# A nanobody against a WYL domain-containing protein

The target is a WYL domain-containing protein from Bacteroidota. Its site consists of a largely hydrophobic helix face, followed by a loop and a strand that carry acidic side chains.

Target sequence: MKENIFYNRVSSWIRSYRNPEALDWLRRFVDNSNEPANIKAQLYREIDYKETRLRQMPGFTVKGGNTYLADEQGEPRIYATRFGAVCKLAELALKGYDVELEQDGTQYRITLTEPAPVTSMEAAA

Starting nanobody: QVQLQESGGGTVQPGGSLKLSCSAAPERTSIIKAIGWFRQAPGQEREFVAGILVKYDGAYYADSVKGRFTISRDNAMNAVYLQMNSVKAEDTAVYYCAALVGRRSTKSDRRELYWGQGTQVTVSS

Structure prediction before any mutation:
């Protein structure tokens, strides 16, 4: 298990992902591999565990090519004040999320820049 | 790299005050992008308390501590403080310093999150 290069690579990716939708891509990546069933099973357990932890936090949603912090309805969460938005942004940043403030007139949203995803040409090779 | 060292924890009565300190000693090639406090009570997940973000030039707070706690920073000493006023029983927790650290002289957005060892705050009659 620990000596398997594929396992170590995917396990590292699982630890870095912060968006549940990216975990769906990882499941498909593992599905399509030629790895033994025991390796796949361990990776599925790690992905499921990561997904459970992410669901305990406010989610993110993708709209128009940007990833936003979502509200309870799954739409981009809107803040009426800069101070309120940055208070939440500070929490996310200090939890390791790569987040930024987006202003649209008098309203604010929080965007997420994900790490270099496993969908890169380097990862696909 | 940065080393974080918390101090100032102890026992305090409800309604009292306590000041926590975090010493951050980054390497010369590193710069602190954000620094702040989290806390964890027994049986609960670690939660954000307060943070200072360099990009947004300010201090930001969880709703549960707004108006009671103040975070401040000494840029010359690379230190951050948490002044805790009007403390309540629910403030009892281990308080952790956290820092988001980047590179001083590069356009790289690589960031690393560091944690201190924690300092106990107990609010009891």
């Amino acid at each position: 298990m620990k000596e398997n290069i594929f396992y170590n690579r995917v396990s590292s990716w699982i630890r870095s992902y912060r968006n549940p939708e990216a975990l769906d891509w990882l499941r498909r990546f593992v599905d399509n591999s030629n790895e033994p069933a025991n390796i796949k099973a361990q990776l599925y357990r790690e992905i499921d565990y990561k997904e459970t932890r992410l669901r305990q936090m406010p989610g993110f949603t993708v709209k128009g090519g940007n990833t936003y912090l979502a509200d309870e309805q799954g739409e981009p969460r809107i803040y009426a004040t800069r101070f309120g938005a940055v208070c939440k942004l500070a929490e996310l940043a200090l939890k390791g999320y790569d987040v930024e403030l987006e202003q649209d007139g008098t309203q604010y949203r929080i965007t997420l820049t994900e790490p270099a995803p496993v969908t890169s040409m380097e990862a696909a090779a | 790299q940065v080393q974080l060292q918390e101090s100032g924890g102890g026992t305090v009565q409800p309604g009292g005050s306590l000041k926590l300190s975090c010493s951050a000693a980054p390497e010369r090639t590193s710069i602190i992008k954000a620094i702040g406090w989290f806390r964890q009570a027994p049986g609960q997940e670690r939660e954000f308390v307060a943070g200072i973000l360099v990009k947004y030039d300010g201090a930001y707070y969880a709703d549960s501590v707004k108006g009671r706690f103040t975070i401040s920073r000494d840029n010359a000493m690379n230190a951050v403080y948490l002044q805790m006023n009007s403390v309540k029983a629910e403030d009892t927790a281990v308080y952790y310093c956290a820092a988001l650290v980047g590179r001083r002289s590069t356009k790289s957005d690589r960031r690393e999150l560091y944690w201190g060892q924690g300092t106990q705050v107990t609010v009891s009659s």

All structures and outcomes here are model-based predictions, untested by experiment. Numbering is sequential along each chain and follows no antibody scheme. Residues belong to the binder unless identified as the target's.

Each candidate is built from, and compared with, the working design: the best so far, initially the starting nanobody.

## The helix face and its acidic border

If you make Ile35Phe + Tyr60Thr in this binder, predicted binding drops sharply. Tyr60 in CDR2 covers target Phe83, Val86 and Cys87, while Ile35 in CDR1 only grazes target Leu94. The candidate cannot be placed reliably on the target. Threonine may be too small to cover the helix, or phenylalanine too bulky for its surroundings.

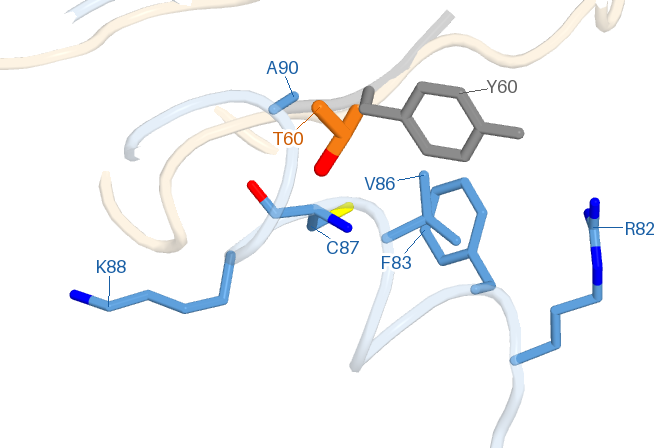
Tyr60Thr laid onto the earlier pose near target Phe83, Val86 and Cys87, with the old side chain gray, the new one orange and target residues blue. Dashes in these pictures mark polar contacts in a single prediction; the text follows the consensus of the predictions, so the two can differ.

Here Ala34Tyr + Lys55Leu is examined, and modelled binding is greatly diminished. Ala34 in CDR1 sits against target Leu94, and Lys55 in CDR2 forms a salt bridge with target Glu100. No dependable complex emerges. Leucine cannot supply the charge and tyrosine may crowd a close fit, so either could be responsible.

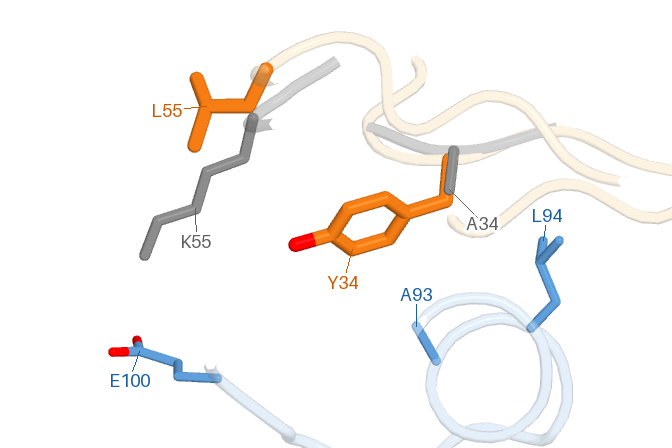
Ala34Tyr + Lys55Leu overlaid on the earlier pose, with target Ala93, Leu94 and Glu100.

Arg111Ile + Leu113Gly seems to hurt predicted binding badly. In CDR3, Arg111 pairs with target Asp98, and Leu113 rests against target Leu94 and Lys95. The candidate's position is uncertain, plausibly because it gives up a salt bridge and a nonpolar contact together.

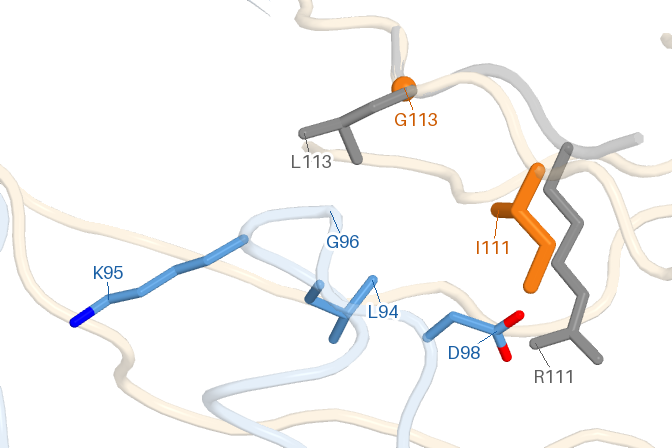
Arg111Ile + Leu113Gly on the earlier pose, beside target Leu94, Lys95 and Asp98.

In the Tyr56Asp + Val101Pro candidate, computed recognition of the target is far poorer. Tyr56 in CDR2 nestles among target Val86, Leu89 and Leu101, and hydrogen-bonds to the backbone of the last. Val101 in CDR3 has no lasting contact. Binding geometry is now unresolved: aspartate probably suits the hydrophobic patch poorly, and proline may also distort CDR3.

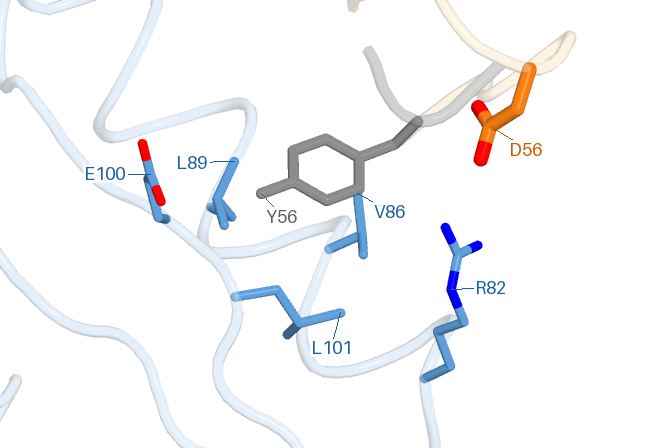
Tyr56Asp on the earlier pose, among target Val86, Leu89 and Leu101.

The Ile35Met + Leu100Asn candidate is expected to bind much more weakly than the working design. Ile35 brushes target Leu94, and Leu100 in CDR3 lightly meets target Ala93 and Leu94. These slight contacts explain little, and no trustworthy arrangement replaces them. Polar asparagine may be unwelcome beside this nonpolar surface.

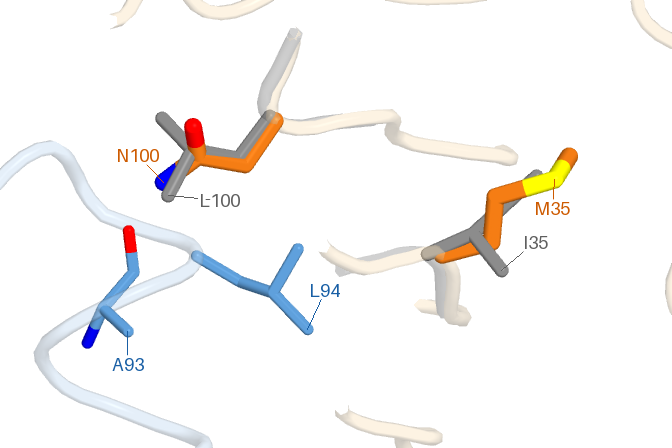
Ile35Met + Leu100Asn on the earlier pose, near target Ala93 and Leu94.

Think of Leu53Val + Tyr60Leu as a large downgrade to predicted binding. Leu53 in CDR2 lies over target Ala90, one helical turn from the patch under Tyr60. Both replacements are hydrophobic, yet the candidate finds no convincing fit, suggesting that reach and shape matter as well.

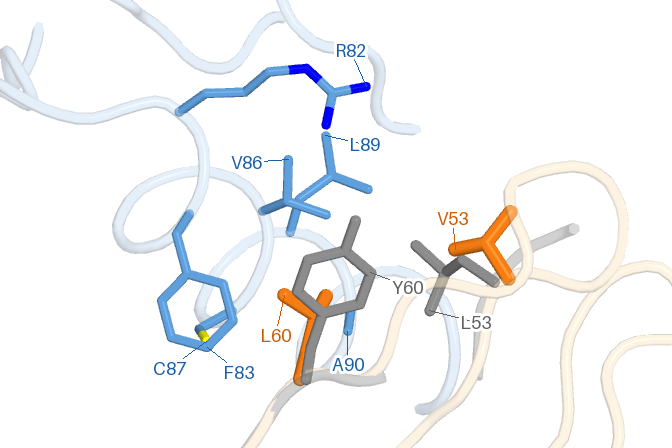
Leu53Val + Tyr60Leu on the earlier pose, along target Phe83, Val86, Cys87 and Ala90.

If you make Gly36Asp + Leu113Val, modelled binding falls steeply. Gly36 in CDR1 just reaches target Leu94, which Leu113 also contacts. The new contacts cannot be assigned with confidence. Aspartate may force a charge into a tight nonpolar space, although valine could share the blame.

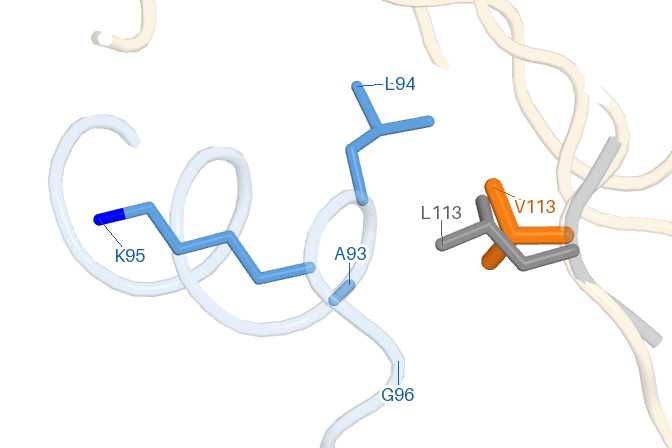
Leu113Val on the earlier pose, beside target Leu94 and Lys95.

Here Ile35Tyr + Leu53Asp is examined, and predicted binding is severely diminished. The working design has Leu53 against target Ala90 and Ile35 at the fringe of target Leu94, whereas the candidate has no settled placement. Burying a carboxylate against alanine is probably costly, and tyrosine may overfill position 35.

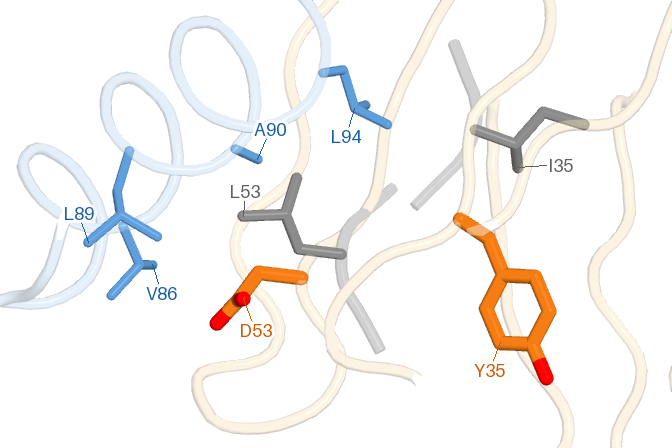
Ile35Tyr + Leu53Asp with target Val86, Leu89, Ala90 and Leu94.

Tyr56Thr + Leu113Arg seems to hurt computed binding greatly. Threonine is unlikely to span target Val86, Leu89 and Leu101 as Tyr56 does, or to reach the same backbone hydrogen bond. Arginine would bring positive charge near target Lys95. Both explanations are inferences, since the candidate does not dock reliably.

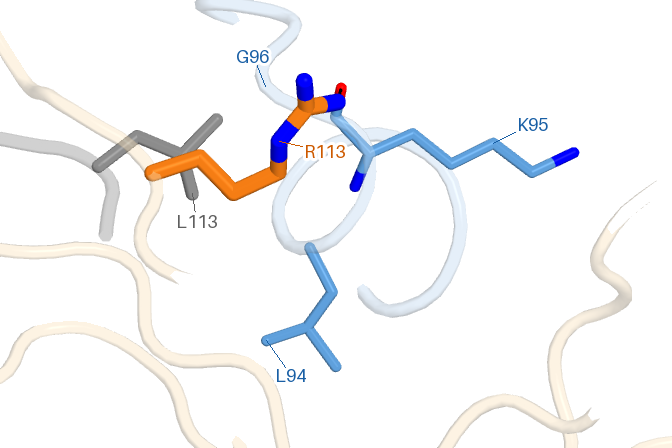
Leu113Arg with target Leu94, Lys95 and Gly96.

In the Ile35Pro + Leu53Gly candidate, predicted recognition is much poorer. Glycine removes the side chain covering target Ala90, while proline may disturb the binder's backbone near target Leu94. No clear binding mode remains, and the starting nanobody is still the working design.

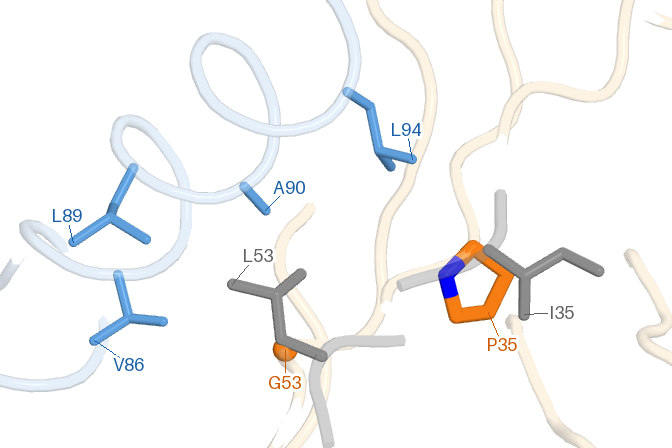
Ile35Pro + Leu53Gly on the earlier pose, near target Ala90 and Leu94.

## The end of the helix and the adjoining loop

Think of Thr106Gly + Leu113Thr as an upgrade to predicted binding. Thr113 gives up leucine's contact with target Lys95 but stays against target Leu94 and hydrogen-bonds to its backbone. Leu100 also settles against target Ala93. A small hydroxyl-bearing side chain plausibly suits a helix end, where backbone carbonyls are exposed. Position 106 in CDR3 has no persistent contact before or after, but glycine could help the loop adjust. Both substitutions enter the working design.

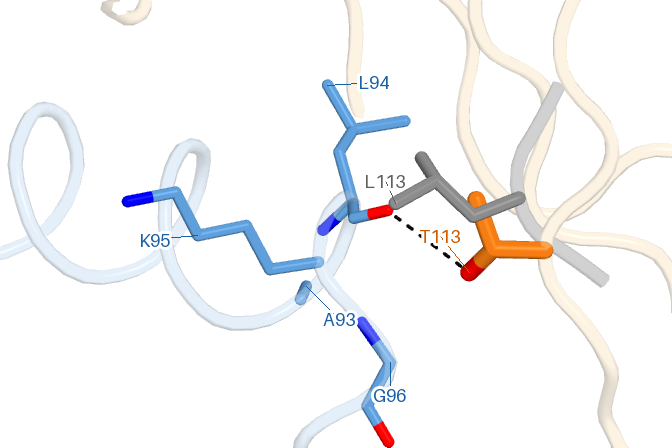
Leu113Thr with target Ala93, Leu94, Lys95 and Gly96.

The Tyr60Asn + Arg111Thr candidate is expected to bind far more weakly than the new working design. It removes the ring covering target Phe83, Val86 and Cys87, along with the arginine that lies against target Asp98 and pairs with its charge. Short, neutral side chains probably replace neither, and the modelled complex is unreliable.

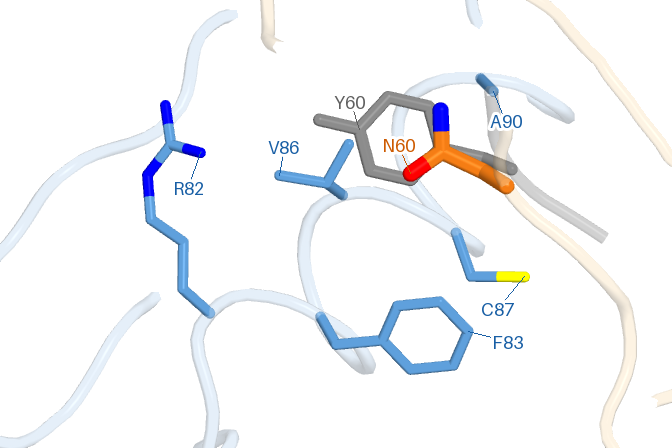
Tyr60Asn with target Phe83, Val86 and Cys87.

If you make Ile35Met + Gly102Leu, predicted binding goes up, and both substitutions are carried forward. Met35 skims target Leu94 just as isoleucine does, and position 102 in CDR3 has no stable target contact with either residue. The contacts do not explain the gain. The result does suggest that the earlier loss with Ile35Met + Leu100Asn owes more to asparagine, although the surrounding sequence differs.

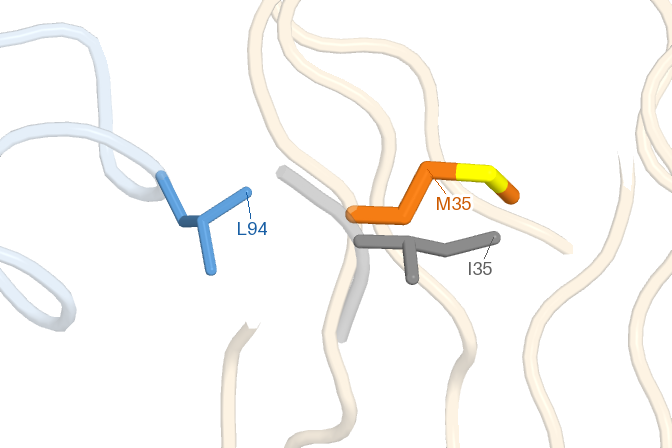
Ile35Met beside target Leu94.

## The patch between helix and strand

Here Leu53Ile + Tyr56Asp is examined, and modelled binding is greatly diminished. In the working design, Leu53 meets target Ala90, while Tyr56 retains its original contacts and also hydrogen-bonds to target Glu100. The candidate has no well-defined placement. Aspartate would sacrifice the ring and could repel that glutamate, though isoleucine's different branching may contribute.

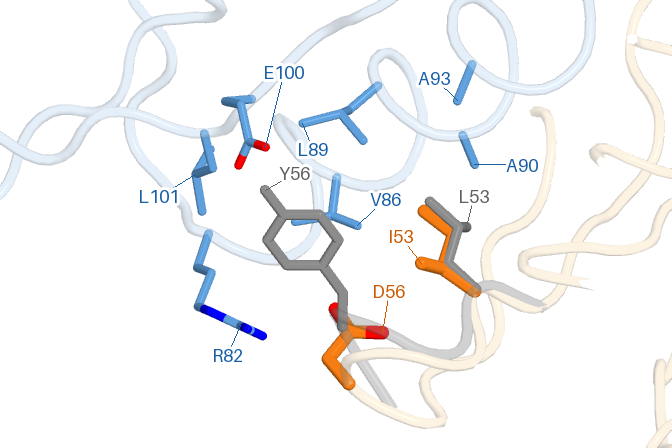
Leu53Ile + Tyr56Asp on the earlier pose, with target Val86, Leu89, Ala90, Glu100 and Leu101.

## The CDR3 edge

Leu100Tyr + Ser105Asn seems to hurt predicted binding badly. Tyr100 keeps leucine's contact with target Ala93 and extends to target Leu94 and Gly96, while Thr113 gains a hydrogen bond to that glycine's backbone. Position 105 in CDR3 has no regular partner on the target in either design. The contacts do not account for the loss, and they show that touching more of the target need not help.

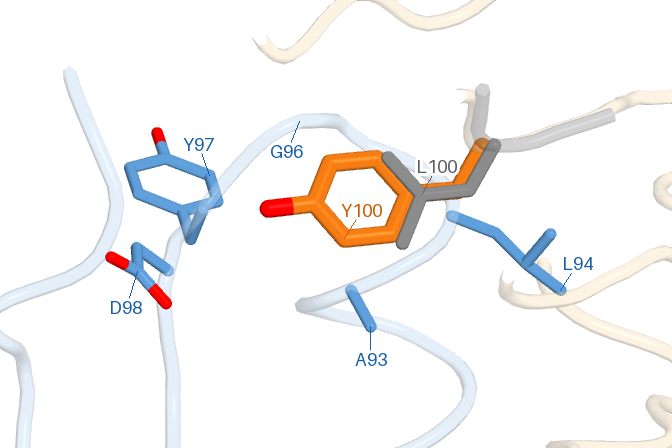
Leu100Tyr with target Ala93, Leu94 and Gly96.

In the Leu100Ile + Ser105Asp candidate, computed recognition is poorer. Ile100 meets target Leu94 as well as Ala93, but Thr113 loses its hydrogen bond to the backbone of target Leu94. Isoleucine's branching may shift the local fit. Asp105 makes no sustained contact, though its charge could still matter. The working design is unchanged.

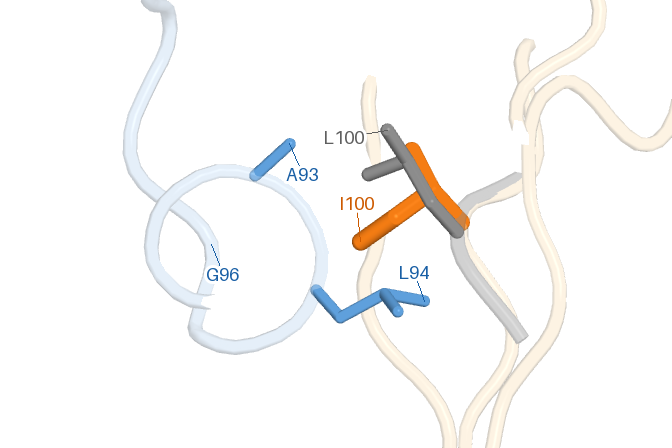
Leu100Ile with target Ala93, Leu94 and Gly96.

## The whole interface

The best design carries Ile35Met + Gly102Leu + Thr106Gly + Leu113Thr. It is predicted to bind far better than the starting nanobody, with moderate confidence in the modelled interface.

Final sequence: QVQLQESGGGTVQPGGSLKLSCSAAPERTSIIKAMGWFRQAPGQEREFVAGILVKYDGAYYADSVKGRFTISRDNAMNAVYLQMNSVKAEDTAVYYCAALVLRRSGKSDRRETYWGQGTQVTVSS

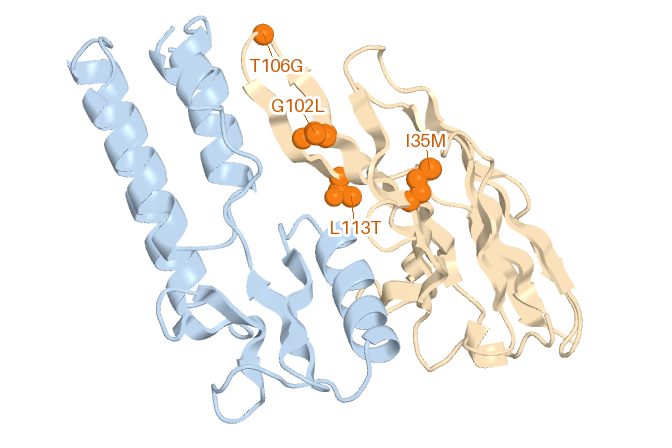
The final complex, with the target pale blue, the binder pale orange and the substituted side chains as orange spheres.

The predictions favor nonpolar cover along the target helix: aromatic Tyr60 over target Phe83, Val86 and Cys87, Leu53 over target Ala90, and Tyr56 between helix and strand, where it supplies both a ring and hydrogen bonds. Small Ala34 fits against target Leu94, and Leu100 against target Ala93. Framework Phe38 and Phe48, never varied here, together cover target Ala90, Glu91, Leu94 and Lys95.

At the border, the predictions favor positive Lys55 and Arg111 opposite target Glu100 and Asp98, and a small hydrogen-bond donor, Thr113, at the backbone of target Leu94. Met35, Leu102 and Gly106 accompany the gains without a clear interface role.

Because every candidate changes a pair of residues, preferences at single positions remain inferences. Taken together, they argue against shrinking the CDR2 tyrosines, removing the salt bridges, placing aspartate against the hydrophobic face, or introducing aromatic bulk at binder positions 34, 35 and 100.